Substitutions in a minibinder against a MarR family regulator

The target was a MarR family transcriptional regulator.

Target sequence: MTLDQQLCFTVHKLARQFDQLYRPILTKHAITYPQYLVLLVLWKNDRLTVTEIGNQLKLDSGTLSPMLKRMEKSELIVRKRALTDERRVVIALSDTGRALEEALKNDVADCFAAFKLPVTKESEILIKLNELSKLLNEGSLKNE

Starting minibinder sequence: SEEELEEGYSPGTRLFIRLAREFKAAGKDSGDELYAAFKEEFGEEKADEAYDDAMMVYQLHIR

The two are predicted to dock like this:
């Protein structure tokens, strides 16, 4: 395999490995992996529009909407008017959705504890993955 | 290519790709119709995960 083929294969394999690793944890809490990614966004910066959530996740708001409706029905999120502009509707964490942050962080931390990955190493890996993502996005726009 | 997009994809991802293309060709853009088709194909218990996973793959990998 060329270096480019090895990168492509490795990223695909890692994505599947994370999905497989997280699925028992997420199923325990009755959420899907994409729903978990929405929660990660909101736990970091609550009160976002559907479009803002979609932009961060690279998901179209039209296809995201059915999932968000289900999350609202499950009482993980609520719709609210923005504090600074009452015409602007935002997605906010419910009490249940906010409380889930700690439970999921603990379960994920327990899962990762067996790997003994130091925080500095984990950070280095994340930085390199983000650099790769940026390069691929820029290369796709310029080369094709 | 379309052939490369179908290789190795789950049944839910293949359904999503097909319906998204059909809806675009028909001038429709409805996540609700896509989700309804998933409920019909996979049933109530499995549709949510199948839809959410297919949406993620389609938007990030294909579109």
């Amino acid at each position: 395999m060329t270096l480019d083929q090895q990168l492509c294969f490795t990223v695909h394999k890692l994505a599947r490995q994370f999905d497989q690793l997280y699925r028992p944890i997420l199923t325990k809490h009755a959420i899907t992996y994409p729903q978990y990614l929405v929660l990660l966004v909101l736990w970091k910066n609550d009160r976002l529009t559907v479009t803002e959530i979609g932009n961060q996740l690279k998901l179209d708001s039209g296809t995201l909407s059915p999932m968000l409706k289900r999350m609202e029905k499950s009482e993980l999120i609520v719709r609210k008017r923005a504090l600074t502009d009452e015409r602007r509707v935002v997605i906010a964490l419910s009490d249940t959705g906010r409380a889930l942050e700690e439970a999921l962080k603990n379960d994920v931390a327990d899962c990762f504890a067996a790997f003994k990955l130091p925080v500095t190493k984990e950070s280095e890996i994340l930085i390199k993955l983000n650099e790769l993502s940026k390069l691929l996005n820029e290369g796709s726009l310029k080369n094709e | 290519s379309e052939e490369e997009l179908e290789e190795g994809y789950s049944p839910g991802t293949r359904l999503f790709i097909r319906l998204a293309r059909e809806f675009k060709a028909a001038g429709k853009d409805s996540g609700d119709e896509l989700y309804a088709a998933f409920k019909e194909e996979f049933g109530e218990e499995k549709a949510d995960e199948a839809y959410d996973d297919a949406m993620m793959v389609y938007q990030l990998h294909i579109r």

All structures and binding outcomes described here were computed predictions, and none was measured.

When introduced into the starting binder, D48N + Y51H greatly impaired predicted binding. In binder helix 4, D48 had formed a salt bridge with target R70, while Y51 had hydrogen-bonded to the backbone of target T63 and rested against P66. The variant could not be placed reliably on the target. Losing the charge, shortening the aromatic side chain, or both may have been responsible, and the starting design remained the current lead.

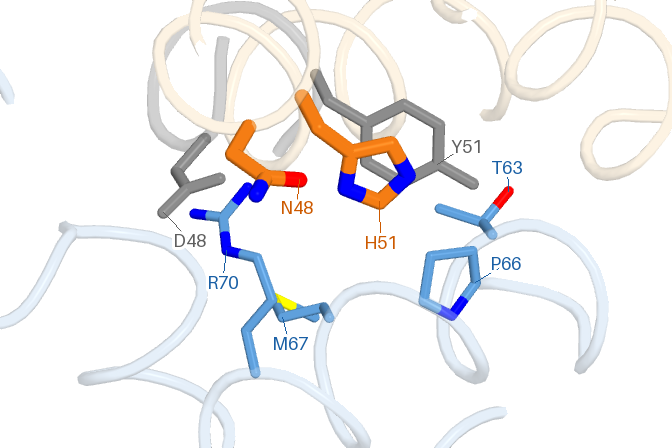
D48N + Y51H beside target T63, P66, M67 and R70, with old side chains gray, new ones orange and target residues blue. In every panel, a dashed line is a polar contact in that particular model; the text follows the consensus of the predictions, so the two can differ.

Modelling Q59E + L60Y suggested better binding. In helix 4, E59 kept the glutamine's hydrogen bond to target T63, despite lying near the like charge of target D60. Y60 preserved the leucine's packing against target K58 and L59 and added a hydrogen bond to the L57 backbone, plausibly a better match for this loop. The pose shifted, bringing binder E7 and Y9 against target R16. This design became the current lead.

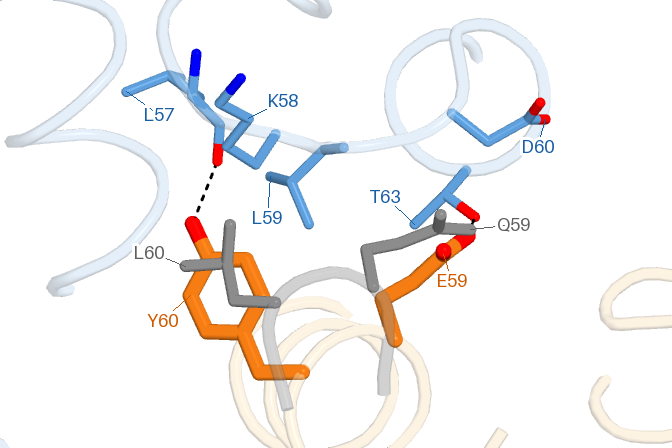
Q59E + L60Y with target L57, K58, L59, D60 and T63.

The predicted effect of G8D + Y60L was strongly detrimental. The restored leucine still lay against target K58 and L59 but could not hydrogen-bond to L57. In helix 1, G8 had grazed target R16 and Q20, whereas D8 found no lasting partner. The pose moved, and binder E7 and Y9 lost contacts with target R16, so either site could have contributed.

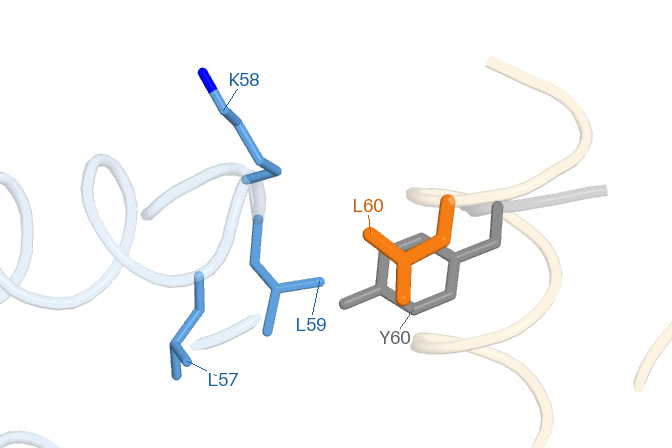
Y60L beside target L57, K58 and L59.

After L5M + Y51P, binding was predicted to fall sharply. The backbone of L5, in helix 1, had hydrogen-bonded to target R16, and binder Y51 had touched target T63, P66 and R70. No dependable arrangement emerged for the variant. Proline lacks tyrosine's aromatic ring and hydroxyl and may also have distorted helix 4, although its effect was not separated from that of L5M.

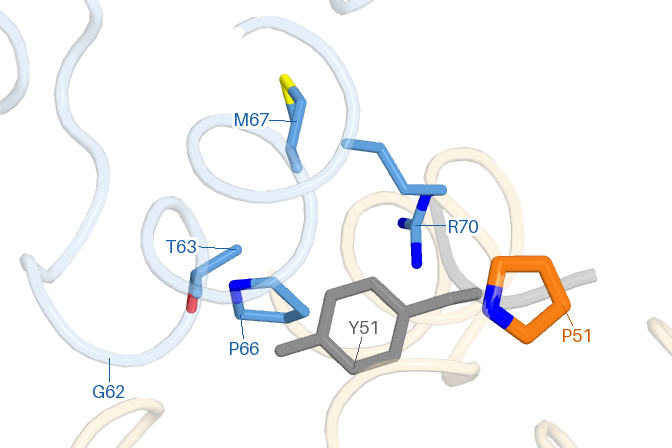
Y51P with target G62, T63, P66, M67 and R70.

In the predictions, D52W + Y60V appeared to compromise binding severely. D52, in helix 4, had hydrogen-bonded to target T32 and Q35 and paired with R70 while fitting against P34 and M67. The variant had no convincing placement. A bulky, uncharged tryptophan probably suited this polar site poorly, and valine could not supply the hydrogen bond of binder Y60.

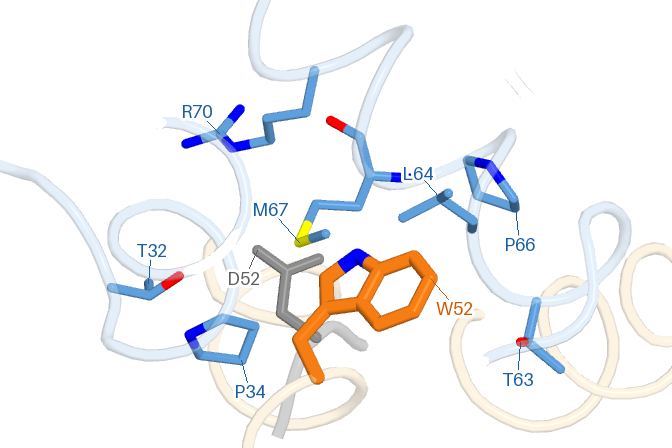
D52W among target residues including T32, P34, M67 and R70.

In the Y51F + D53E variant, modelled binding was weaker than in the current lead. Lacking the hydroxyl, F51 kept its contact with target P66 but lost those with T63 and R70. Also in helix 4, D53 had formed a salt bridge with target R23, whereas the longer E53 only brushed target P34 in a shifted pose. Each seemingly conservative substitution had thus removed a polar interaction.

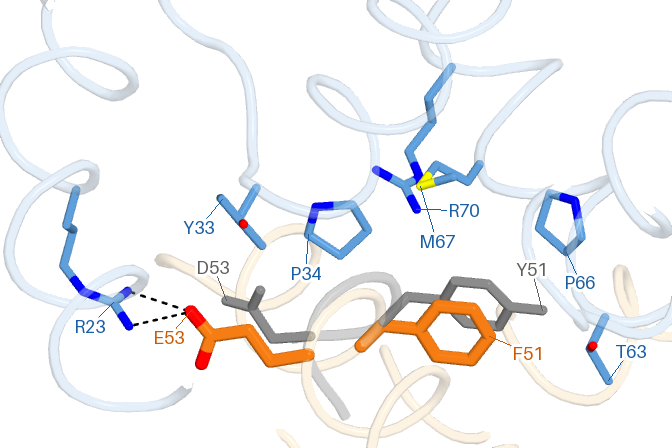
Y51F + D53E with target residues including R23, P34, T63, P66 and R70.

Introducing D52E + R63G impaired predicted binding. E52 retained the hydrogen bonds to target T32 and Q35 but lost the R70 salt bridge and the P34 contact, suggesting that length mattered here as well as charge. The binder's terminal R63 had only skimmed target D60 and T63, and glycine made no persistent contact. The pose also shifted.

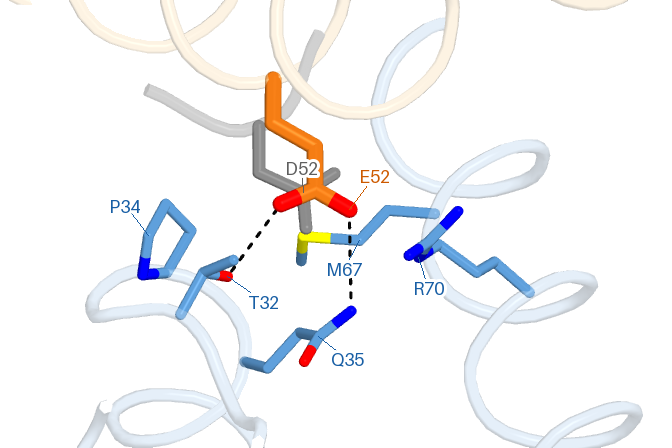
D52E with target T32, P34, Q35, M67 and R70.

Modelling E7R + M55L suggested poorer binding. In helix 1, R7 kept the backbone hydrogen bond to target R16, though it put a positive residue near that arginine. In helix 4, M55 had leaned on target T63, and L55 also reached target P34, L59 and M67, while binder D52 and M56 lost their hold on target P34. The contacts did not clearly explain the decline.

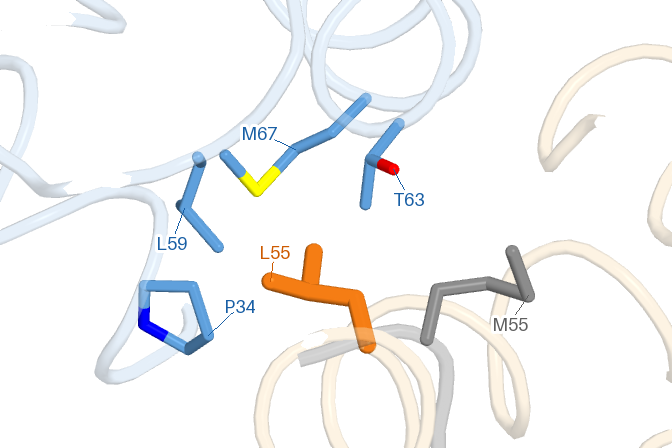
M55L with target P34, L59, T63 and M67.

The computed effect of E7D + Y9R was highly unfavorable. Y9, in a binder loop, had lain against target R16 and hydrogen-bonded to it. R9 instead placed a positive charge near target R16 and R23, making repulsion a likely contributor. Binder D7 also lost the backbone hydrogen bond that E7 had made to target R16.

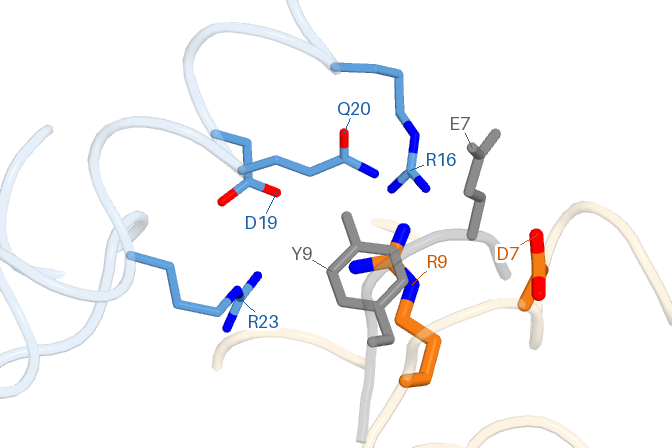
E7D + Y9R with target R16, D19, Q20 and R23.

Binding after M55S + Y60F was predicted to be much reduced. The small S55 scarcely reached target T63, against which methionine had packed. Binder F60 kept the contacts with target K58 and L59 but had no hydroxyl for the L57 backbone, and binder Y51 lost its hydrogen bond to target T63. Lost packing and lost hydrogen bonds may both have counted.

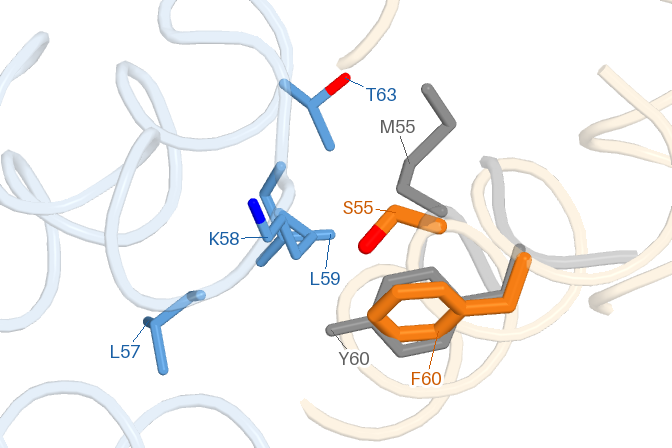
M55S + Y60F with target L57, K58, L59 and T63.

As modelled, D53P + Y60P appeared to weaken binding greatly. P53 gave up the salt bridge to target R23, and of the tyrosine's partners, binder P60 retained only target L59. The pose changed as well. Because proline cannot donate a backbone hydrogen bond, these substitutions probably also disturbed helix 4, which carried most of the interface.

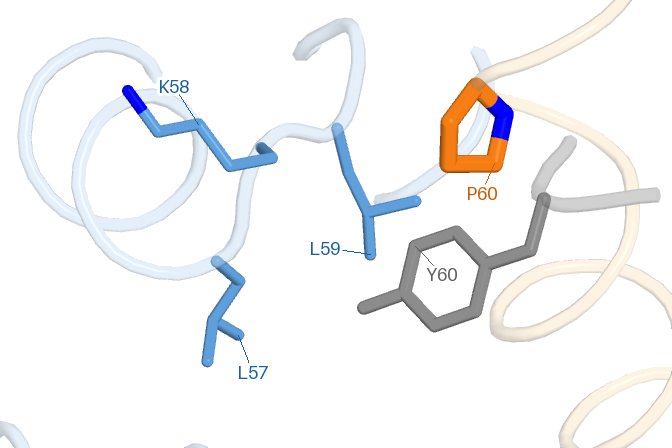
Y60P beside target L57, K58 and L59.

The E59K + Y60Q variant was expected to bind far more weakly than the current lead. Although lysine might have complemented target D60, binder K59 formed no salt bridge. It lay against target K58 and L59 in a shifted pose and lost the hydrogen bond to T63. Binder Q60 maintained none of the tyrosine's contacts, so the grip on this target loop appeared to loosen.

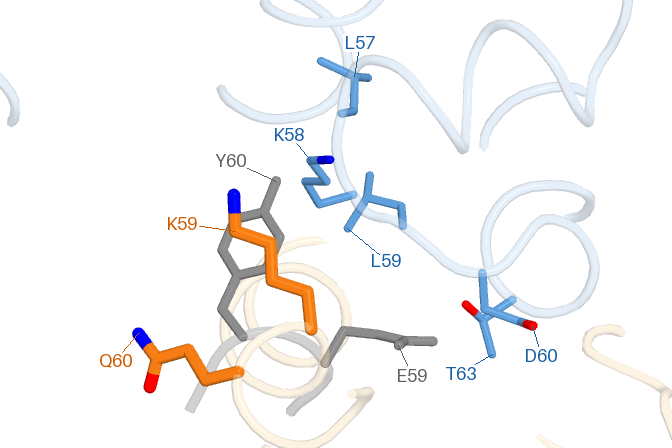
E59K + Y60Q with target L57, K58, L59, D60 and T63.

When placed in the current lead, D52V + Y60Q severely impaired predicted binding, and no trustworthy complex emerged. Valine could reproduce neither the aspartate's hydrogen bonds to target T32 and Q35 nor its salt bridge to R70. Glutamine lacked the ring that had covered target K58 and L59. Either loss could have unsettled the interface.

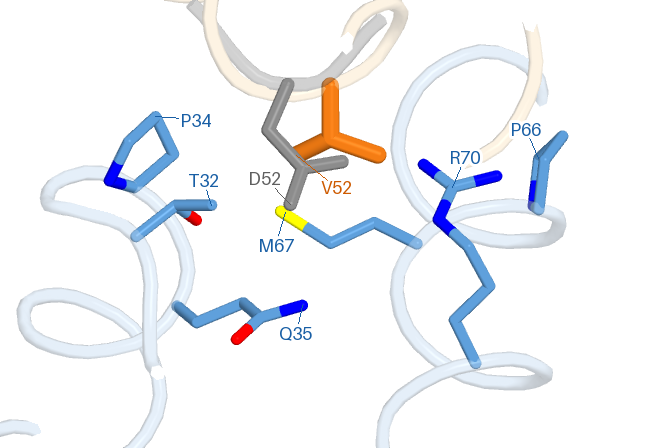
D52V, with the variant laid onto the earlier design's pose, beside target T32, P34, Q35, P66, M67 and R70.

Calculations on G8D + D53S suggested much poorer binding. D8, like the glycine before it, made only glancing contacts, now with target H12 and R16. Binder S53 lost the salt bridge to target R23, and binder Y9 no longer rested on target R16. G8D had again accompanied a large decline, which cast suspicion on it, but it was never tested alone.

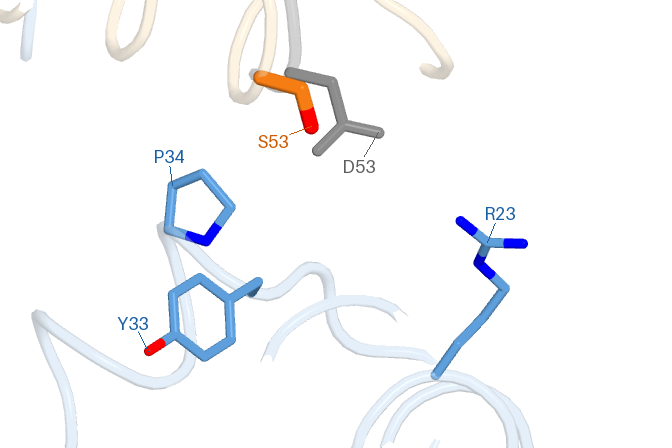
D53S with target R23, Y33 and P34.

After S30L + F42L, predicted binding improved. S30, in a binder loop, had made no stable contact, whereas L30 packed against target T63 and formed a backbone-to-backbone hydrogen bond with it. Position 42, in helix 3, had no regular target partner before or after. In the shifted pose, binder D32, Y35 and D48 engaged target K69, P66 and R70 respectively, while binder E7 and Y9 lost contacts with target R16. The gain could have been direct or have come from repacking within the binder. Both substitutions joined the current lead.

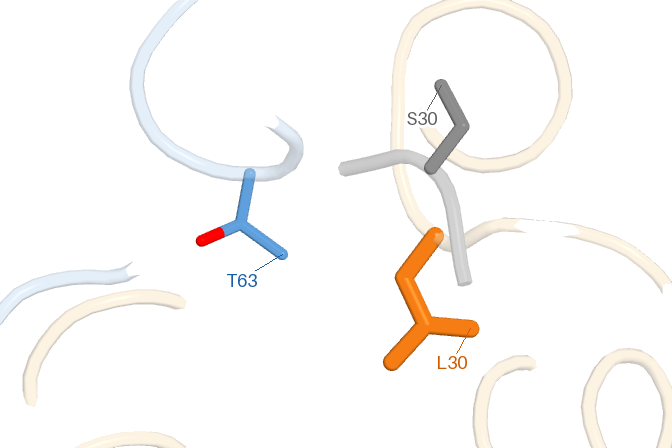
S30L beside target T63, with the old binder laid onto the new pose.

The predicted effect of L30T + D53S was roughly neutral, and the current lead was kept. T30 lost the backbone hydrogen bond and only grazed target T63. Binder D53 had already drawn back to a marginal contact with target R23, and serine merely brushed target P34. Unless the substitutions offset each other, neither L30 nor D53 was essential to the binder in this pose.

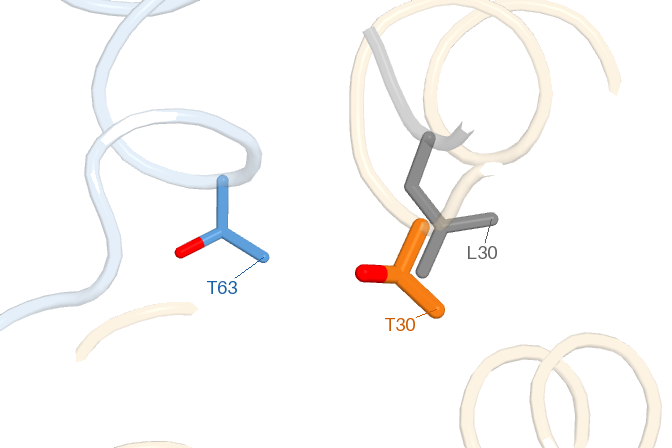
L30T beside target T63.

In the models, G8Q + V57F appeared to boost binding. Neither position 8 in helix 1 nor position 57 in helix 4 consistently touched the target before or after, so direct contacts did not explain the gain. Elsewhere, binder D52 regained its hydrogen bond to target Q35, and binder E59 and R63 settled against target T63 and D60 respectively, while binder E49 lost its salt bridge to target R23. A subtle adjustment of the fold was one possible cause. This design became the current lead.

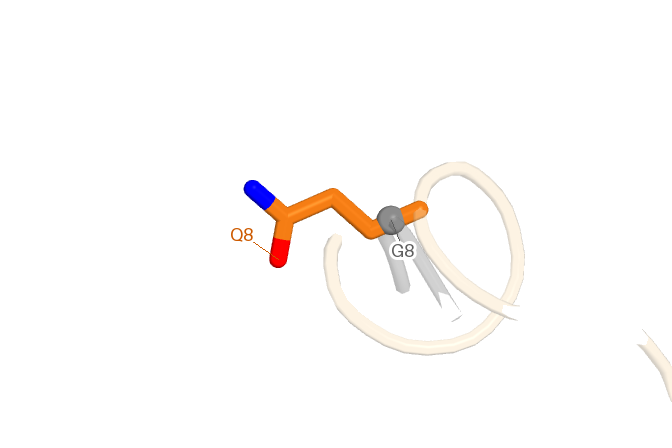
G8Q, with no target residue close enough to be drawn.

In the D53Q + Y60D variant, computed binding was far weaker than in the current lead. Q53 exchanged the aspartate's salt bridge to target R23 for a hydrogen bond to target D19. Aspartate at binder position 60 lost the tyrosine's hold on target L57, K58 and L59. That was plausibly the larger cost, since an earlier design had tolerated a change at position 53.

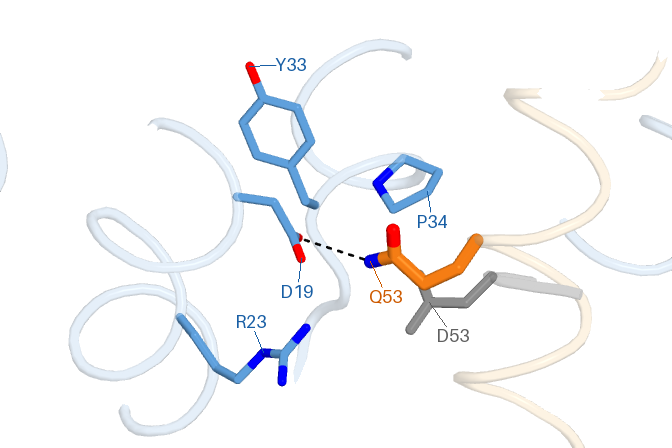
D53Q with target D19, R23, Y33 and P34.

The best design overall therefore carried G8Q + S30L + F42L + V57F + Q59E + L60Y. It was predicted to bind far better than the starting design, and its interface was modelled with confidence.

Final sequence: SEEELEEQYSPGTRLFIRLAREFKAAGKDLGDELYAAFKEELGEEKADEAYDDAMMFYEYHIR

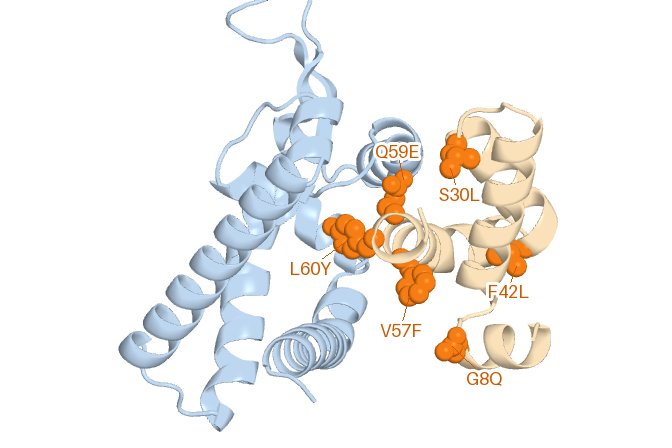
The whole final complex, with the target pale blue, the binder pale orange and side chains that differ from the start as orange spheres.

The predictions favored an interface built on binder helix 4. Position 52 suited aspartate, which joined target T32, Q35 and R70 at once. Positions 51 and 60 suited tyrosine, which combined ring packing with a hydrogen bond to the target backbone, at T63 and L57 respectively. Between them, binder M55 and M56 supplied nonpolar bulk against target Y33, P34, L59, L64 and M67, and binder E59 hydrogen-bonded to target T63. Around this center, binder D32, D48, D53 and R63 paired with target K69, R70, R23 and D60 respectively, and binder Y35 lay against target P66 and R70. Substitutions without direct target contacts could also improve predicted binding.

The predictions disfavored proline in helix 4, a small polar residue at position 55, aspartate at position 8, and added positive charge near target R16 or at binder position 59. Every design that replaced binder Y51, D52 or Y60 fared worse, even with phenylalanine for tyrosine or glutamate for aspartate. Because substitutions always came in pairs, these preferences remained inferences, best supported where different replacements at one position pointed the same way.